The surface that the binder covered on bacterial FabZ, the 3-hydroxyacyl-[acyl-carrier-protein] dehydratase of fatty acid synthesis, ran from a group of loops rich in proline and aromatic residues, across a helix, to the edge of a β-sheet. The binder was a 65-residue miniprotein with a short strand, a connecting loop and two helices.

Target sequence: MSAGSSLKLPLEIEDIKAILPHRYPFLLVDRILEFEEDRRIVGLKNVTSNERYFIAGPGGVPILPASILTEAMAQAGAVLILAKPENRSRLIYFMGIDRVRYRRPVVAGDQVMLEGTVVRLRSKMGSLRGVARVDGKVVCEGQMTFALGDAPGA

Starting binder sequence: GPENLHDDAEIPKERVNLEPLKEIFDYLKEEFEKRAPKGDPRFIFASETFLVLLKKFIEKVEKMQ

Predicted starting complex, target first:
Amino acid sequence: MSAGSSLKLPLEIEDIKAILPHRYPFLLVDRILEFEEDRRIVGLKNVTSNERYFIAGPGGVPILPASILTEAMAQAGAVLILAKPENRSRLIYFMGIDRVRYRRPVVAGDQVMLEGTVVRLRSKMGSLRGVARVDGKVVCEGQMTFALGDAPGA
Amino acid sequence: GPENLHDDAEIPKERVNLEPLKEIFDYLKEEFEKRAPKGDPRFIFASETFLVLLKKFIEKVEKMQ
Repeated sequence: MSAGSSLKLPLEIEDIKAILPHRYPFLLVDRILEFEEDRRIVGLKNVTSNERYFIAGPGGVPILPASILTEAMAQAGAVLILAKPENRSRLIYFMGIDRVRYRRPVVAGDQVMLEGTVVRLRSKMGSLRGVARVDGKVVCEGQMTFALGDAPGA
Repeated sequence: GPENLHDDAEIPKERVNLEPLKEIFDYLKEEFEKRAPKGDPRFIFASETFLVLLKKFIEKVEKMQ
């Protein structure tokens, strides 16, 4: 991926792995569909019938847990931040998610659109508004705060 | 905007069965321990961060019940 140039979309899984350090079973984002430097990102998580993370939801229906969904939102946001050349080798720490609302369950067969929008962006910290959607409807939203650090062994 | 939340949606008012989340945590911790000895430092940091956050979430729910 070239420094300082527009990304060629969609980013496929190998493109994501070149930006994010997460690997199986921690990597939760399958593609990046939209990318606007310093402004906005939309990632995709496919939720298959083989999902390892299902828990029992309403009526016993298997659902994706909220904590896995918010982690996926954070990973999509991390792509926006770490795609910048100056950040590429840095550590990113999401300190939590504020004002979180879990609106609708996520089930097998869903394609989750993971939108991150910059609220504040500084050199070593910032915040993103995260919104996850299935079929255009919000399933989860909140505000994510992050910090950047230097990786050992530069 | 129309997607704005009502600030009443957090953890369910009924007791939550935490055993499935604890099982997910244990699975992730085991997978992390297999990979960490030879892992990229950035991967190690990212994975530990998620494990810490997940554990904190589980503990928060336990205290509220």

All structures and effects on binding described here were computed, from a model's assessment of the interface, and none was measured.

At the outset, the binder's first helix lay against target Pro25, Tyr53 and Ile55, and its second against target Pro21, Phe26 and Leu91. Each candidate was made from the working design, the best sequence up to that point, and was compared with it.

The first candidate combined R15F and Y27W, and its predicted affinity far exceeded that of the starting design. In the binder's loop, Arg15 had made no lasting contact, whereas Phe15 lay against target Tyr102 and Pro105, both natural partners for a nonpolar ring. In the first helix, binder Trp27 kept the tyrosine's contacts with target Pro25, Arg52 and Tyr53 but lost its hydrogen bond to target Tyr24. The pose also shifted, bringing the binder's strand against target Arg99 and Val100. Neither edit could be credited alone, and both entered the working design.

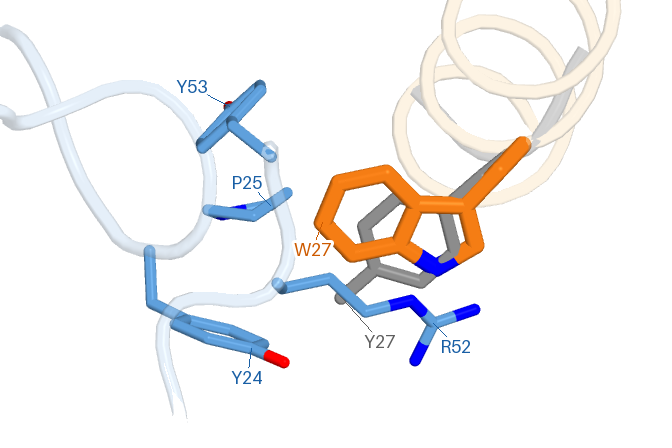
Y27W is shown beside target Tyr24, Pro25, Arg52 and Tyr53, with the old side chain in gray, the new one in orange and the target's residues in blue. In every panel, a dashed line is a polar contact in that particular model; only those that persist from model to model count as bonds in the text.

Once E14Q was in the sequence, affinity was predicted to be far lower. Glu14, in the binder's loop, had rested against target Pro58, but glutamine found no regular partner. The strand's new contacts with target Arg99 and Val100 disappeared as well. Since the two side chains are nearly the same size, the charge may have helped to position the loop and the strand before it. Glu14 was kept.

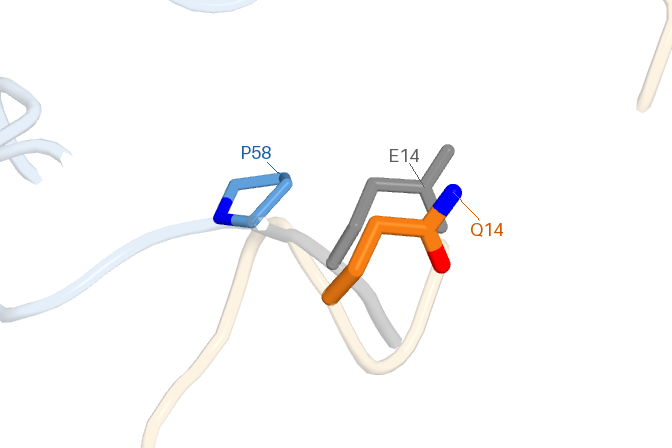
E14Q is shown beside target Pro58.

Relative to the working design, E10R seemed to disfavor complex formation in the model. This position in the binder's strand kept its backbone hydrogen bond to target Val100, and the new side chain lay against target Arg101. Bringing two positive groups together may have been costly. Contacts along the binder's helices also changed, with losses at target Pro25, Phe26 and Ile55 and gains at target Pro21 and Ser67. The edit was dropped.

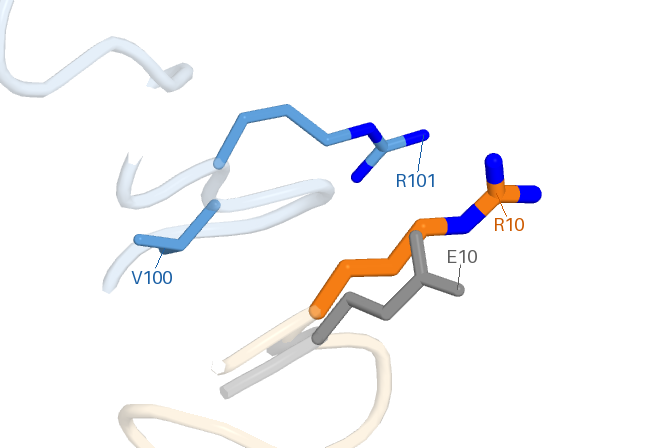
E10R is shown with target Val100 and Arg101.

For H6R with N17V, the computed effect on binding was strongly unfavorable. His6, in the binder's strand, had touched target Asp98, while Asn17, in its loop, had only grazed target Ile55 and Ala56. The candidate could not be placed reliably on the target, so there were no new contacts to explain the result or to single out either edit. Neither was retained.

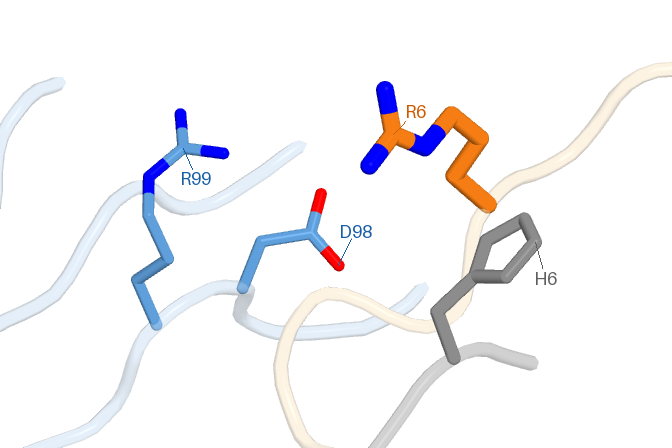
H6R is shown near target Asp98 and Arg99, with the candidate laid onto the earlier design's pose.

The predicted affinity conferred by S47A exceeded that of the working design. In the binder's second helix, serine and alanine both touched target Phe26. Alanine presents a nonpolar surface to that ring and favors a helix more than serine does, and either property could have contributed. Farther away, binder Asn17 settled against target Ile55. S47A was carried forward.

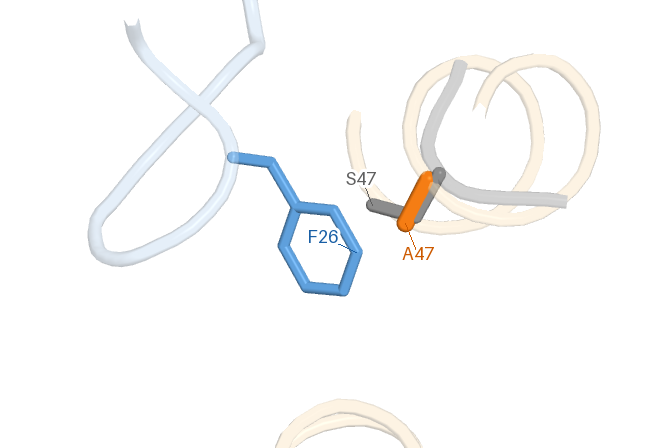
S47A is shown beside target Phe26.

With F15L in the sequence, the expected affinity was essentially unchanged. Binder Phe15 by now sat among target Pro58, Ile63, Tyr102, Arg104 and Pro105, and leucine reached all of these except Arg104. This pocket apparently accepted a bulky hydrophobic group whether or not it was aromatic. The working design kept Phe15.

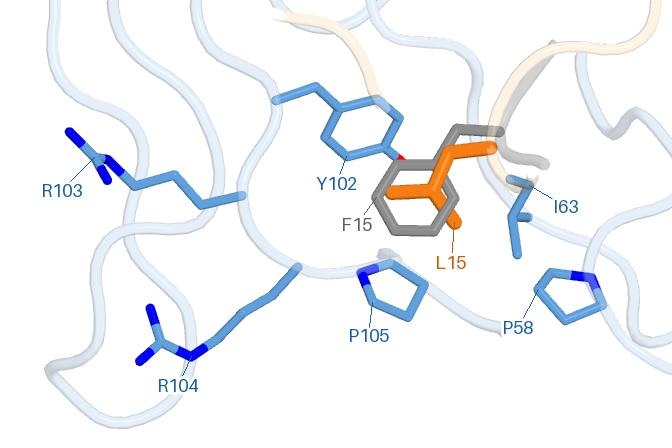
F15L is shown among target Pro58, Ile63, Tyr102, Arg104 and Pro105.

Compared with the working design, R35I seemed to leave modelled complex formation unaffected. Arg35, in the binder's first helix, had donated a hydrogen bond to the backbone of target Tyr24. Isoleucine could not do so and touched target Phe26 instead, amid several gains and losses elsewhere. The nonpolar contact may have compensated, or the hydrogen bond may have mattered little. The edit was not adopted.

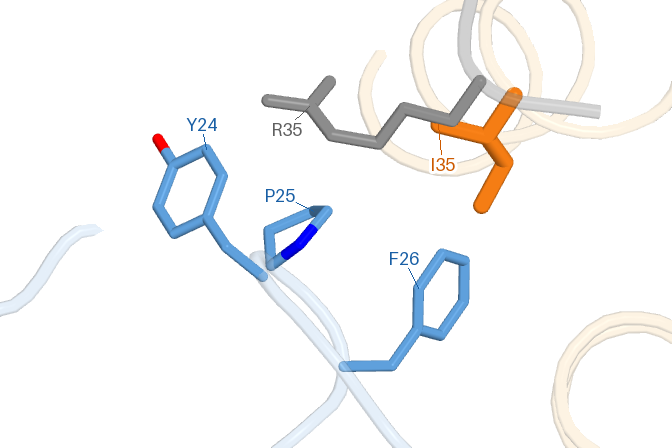
R35I is shown with target Tyr24, Pro25 and Phe26.

The next edit was P2A, and its predicted effect on binding was neutral. Neither proline nor alanine made a persistent contact with the target from this position near the binder's amino terminus, so there was little for the exchange to disturb. Pro2 stayed.

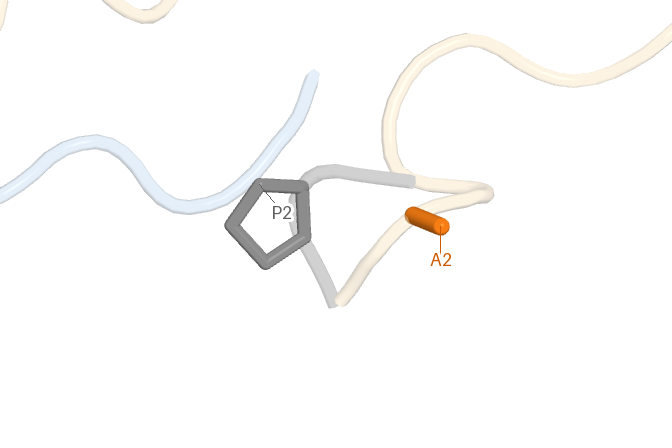
P2A is shown with the old binder laid onto the new pose and no target residue close enough to be drawn.

The computed affinity conferred by R42V trailed that of the working design. From the binder's second helix, Arg42 had lain against target Pro21, Ser89 and Leu91 and formed hydrogen bonds to the backbone of target Arg88 and Arg90. Valine kept only the contacts with Pro21 and Leu91. Its short, nonpolar side chain could not bond to the target's backbone, which probably accounted for the decline. Arg42 was retained.

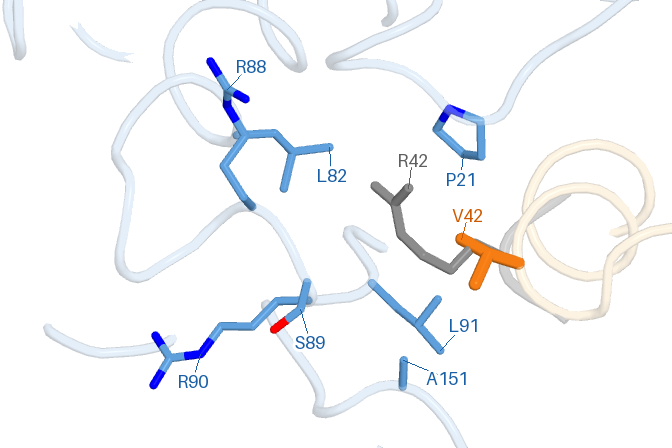
R42V is shown with target Pro21, Arg88, Ser89, Arg90 and Leu91.

Once D7L was introduced, affinity was predicted to be higher. Binder Asp7 had formed a salt bridge with target Arg101 in the starting complex but had no stable partner in the working design. Leucine packed against target Ile97. Beside it, binder His6 gained backbone hydrogen bonds to target Met95 and Ile97, and binder Leu5 reached target Phe94. Closer pairing with the target's sheet edge apparently outweighed the packing lost at target Arg99, Arg101 and Ile55. D7L joined the working design.

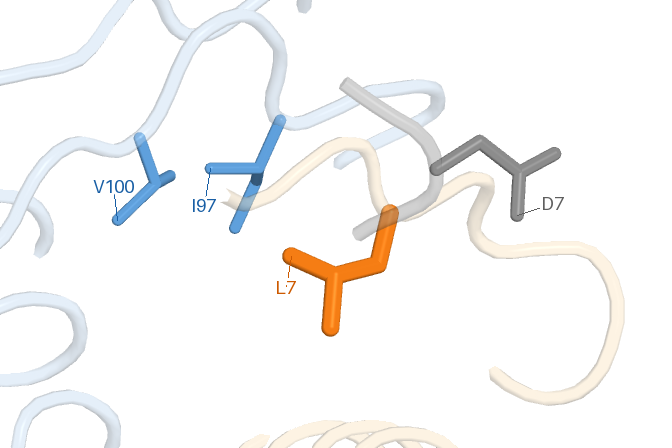
D7L is shown with target Ile97 and Val100, with the old binder laid onto the new pose.

Relative to that design, L5R with E31L was predicted to disfavor complex formation. Binder Leu5, just ahead of the strand, had covered target Phe94 through Ile97, whereas arginine touched only target Tyr93 and Met95. In the first helix, binder Leu31 met target Pro25 as glutamate had. A charged group may have suited the nonpolar sheet edge poorly, but the binder's second helix also lost some contacts, and the edits were not tested separately. Both were dropped.

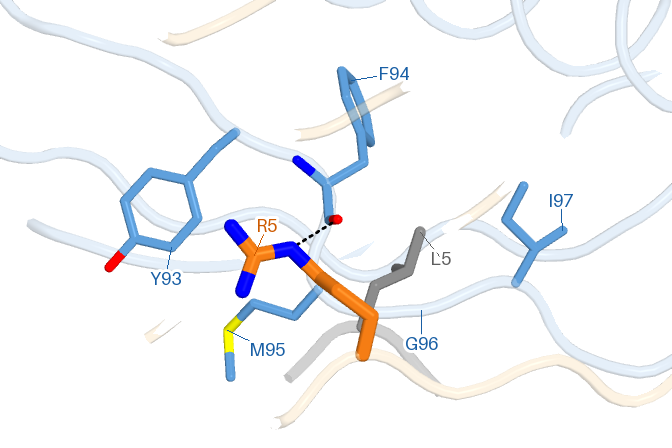
L5R is shown along target Tyr93, Phe94, Met95, Gly96 and Ile97.

For F57D, the predicted effect on binding was highly unfavorable. The ring of Phe57, in the binder's second helix, had covered Ala66, Ser67 and Thr70 on the target's helix. Aspartate replaced that packing with a hydrogen bond to target Ser67. This was probably a poor return for removing a broad nonpolar surface and placing a charge where water had limited access. Phe57 remained.

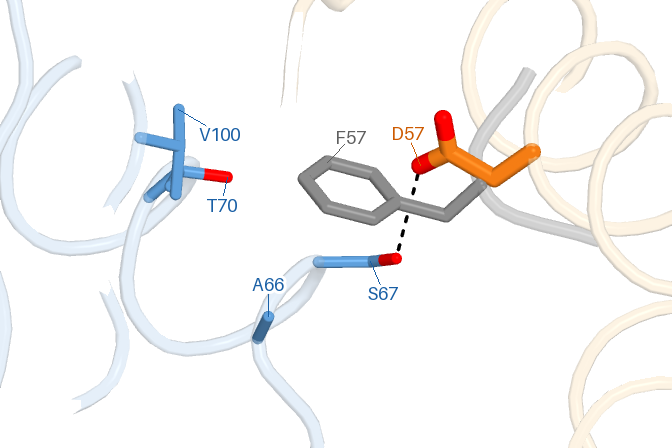
F57D is shown with target Ala66, Ser67, Thr70 and Val100.

The modelled affinity conferred by N17Y and F43V together fell short of the working design's. Binder Asn17 had touched target Ile55 and hydrogen-bonded to the backbone of Ala56, while tyrosine merely lay against target Ala56 and Gly57. In the second helix, binder Phe43 had spanned target His22, Arg23 and Phe26, but the smaller valine reached only target Pro21. Binder Phe32 also lost touch with target Phe26. Either edit could have been responsible, and neither was kept.

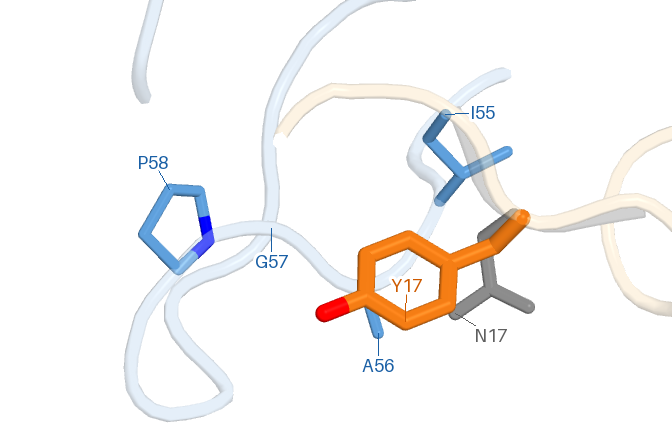
N17Y is shown beside target Ile55, Ala56, Gly57 and Pro58.

With R35N in place, predicted affinity stayed about the same. The shorter asparagine gave up binder Arg35's hydrogen bond to the backbone of target Tyr24 and its contact with target Pro25, and made no lasting contact of its own. Together with R35I, this suggested that the arginine's interactions contributed little. The working design was left as it was.

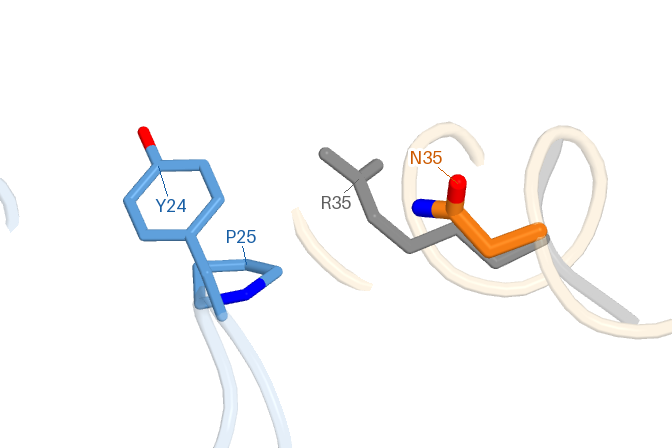
R35N is shown near target Tyr24 and Pro25.

Against the working design, F15Y with F50R seemed to disfavor complex formation strongly in the model. Binder Tyr15 kept contact with target Ile63 but left the rest of the phenylalanine's pocket for target Pro65 and Ala66. In the second helix, binder Phe50 had nestled among target Phe26, Leu28, Tyr53, Ile68 and Glu71. Arginine retained only Phe26 and Glu71, adding a hydrogen bond to the former's backbone. Each edit put a polar group into largely nonpolar surroundings, a plausible cost that could not be divided between them. Both were set aside.

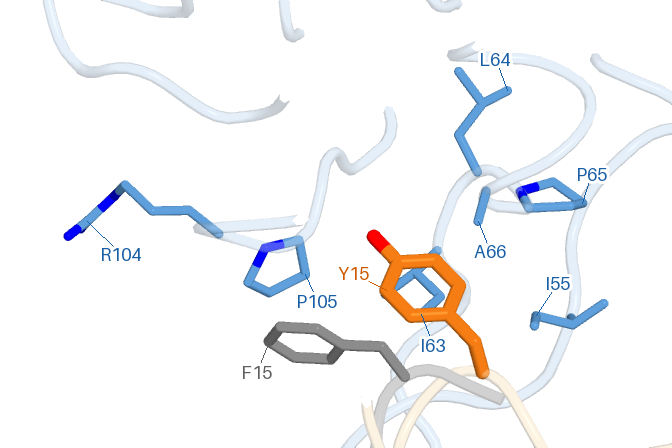
F15Y is shown with target Ile63, Pro65, Ala66, Arg104 and Pro105.

For H6F paired with R42H, the computed effect on binding was neutral. Binder Phe6 preserved the backbone pairing with target Met95 and Ile97 and spread over more of the sheet, reaching target Asp98 and Thr145. Binder His42 lost the arginine's hydrogen bonds to the backbone of target Ile19 and Arg88, but bonded to that of Ser89 and touched target Pro21 and Pro152. Both edits may have been harmless, or one may have offset the other. Neither was adopted.

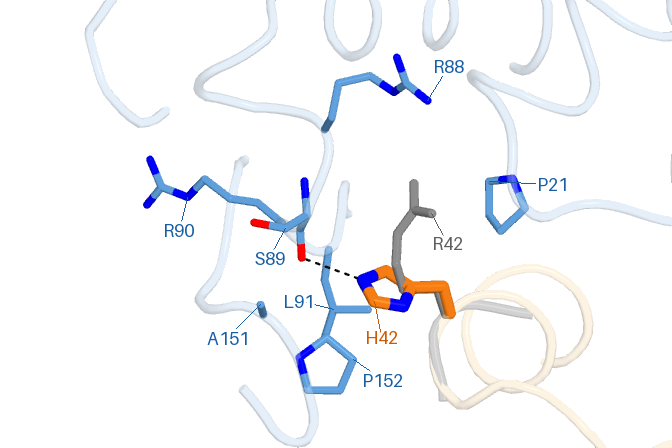
R42H is shown with target Pro21, Arg88, Ser89, Leu91 and Pro152.

The predicted affinity conferred by L5Y and P20Q surpassed that of the working design. Binder Tyr5 covered the same stretch as leucine, target Phe94 through Ile97, with a broader, flatter side chain. In the first helix, binder Gln20 kept the proline's contact with target Ile55 and added a hydrogen bond to the backbone of target Ala56, while binder Asn17 lost its own. Binder His6 lost its backbone bond to target Met95, but binder Leu21 and Thr49 gained contacts with target Ile55 and Phe94, respectively. The benefit could have come from either edit, and both were carried forward.

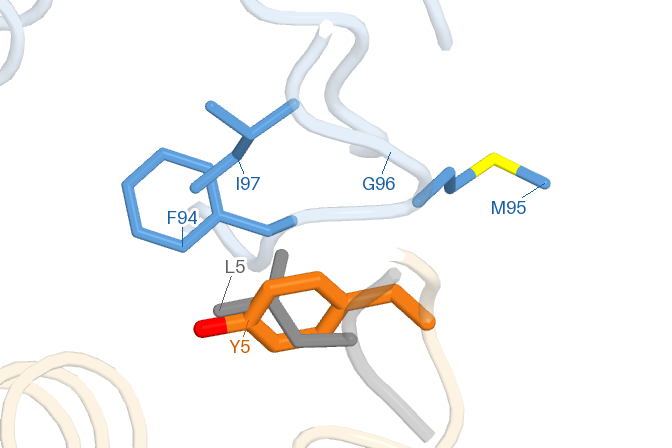
L5Y is shown along target Phe94, Met95, Gly96 and Ile97.

Once I24L was in the sequence, affinity was expected to be much the same. In the binder's first helix, leucine kept isoleucine's contact with target Tyr53 and also reached target Ile68, while binder Phe50 lost contact with that tyrosine. The two isomers appeared to fill the space about equally well, and a few added contacts elsewhere brought no clear benefit. Ile24 was kept.

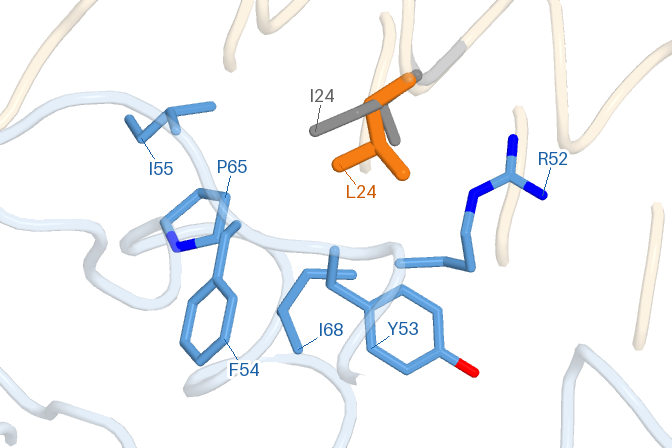
I24L is shown among target Tyr53, Ile55, Pro65 and Ile68.

For P12D with A47V, the predicted effect on binding was unfavorable. Pro12, in the binder's loop, had rested on target Tyr102, whereas aspartate had no consistent partner. Nearby, binder Glu10 lost its backbone hydrogen bond to that tyrosine, and binder Leu7 parted from target Ile97. Binder Val47 still touched target Phe26, as alanine had. Removing the proline may have loosened the end of the strand, though valine's poorer fit to a helix could also have contributed. Neither edit was retained.

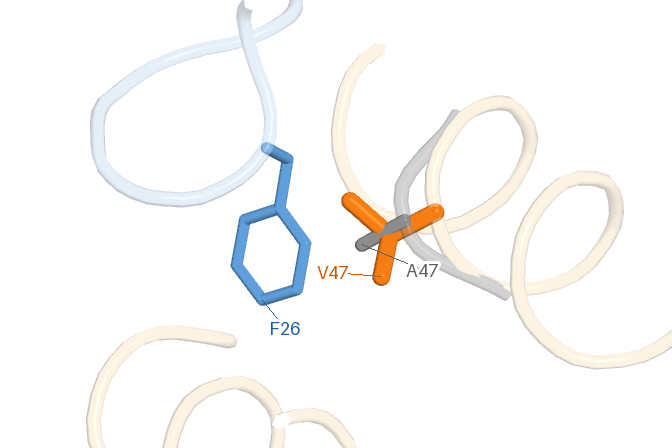
A47V is shown beside target Phe26.

The best design overall was therefore the one carrying L5Y, D7L, R15F, P20Q, Y27W and S47A. Its interface was modelled with confidence, and it was predicted to bind far better than the starting design.

Final binder sequence: GPENYHLDAEIPKEFVNLEQLKEIFDWLKEEFEKRAPKGDPRFIFAAETFLVLLKKFIEKVEKMQ

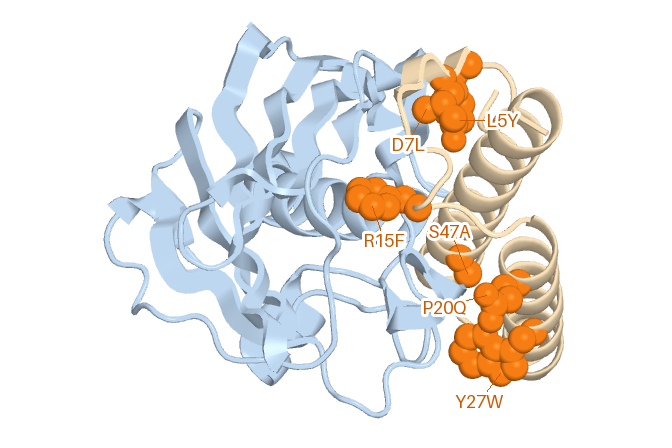
The whole final complex is shown with the target in pale blue, the binder in pale orange and the side chains that differ from the start as orange spheres.

Taken together, the predictions favored a binder whose strand paired, backbone to backbone, with the target's sheet edge from Ile97 to Tyr102. Alongside that pairing they favored leucine at binder position 7 and a large, uncharged side chain such as tyrosine at position 5. In the binder's loop, they preferred glutamate at position 14 and either phenylalanine or leucine at position 15, in the pocket lined by target Pro58, Ile63, Tyr102 and Pro105.

On the binder's helices, the favored surface was mostly nonpolar: Phe57 against the target's helix, and a small Ala47 with Phe43 and Phe50 around target Phe26. Binder position 42 appeared to need a side chain able to hydrogen-bond to the target's backbone near Arg88 and Ser89. Binder Gln20 and Trp27 also belonged to the best design, although their support, like that for Tyr5, Phe43 and Phe50, came only from paired edits. Binder positions 2, 24 and 35 tolerated the replacements tried. The predictions argued against aspartate at binder position 57, glutamine at 14, arginine at 10 and valine at 42, and more generally against trading a well-packed nonpolar side chain for a charged one, even when the exchange offered a new hydrogen bond.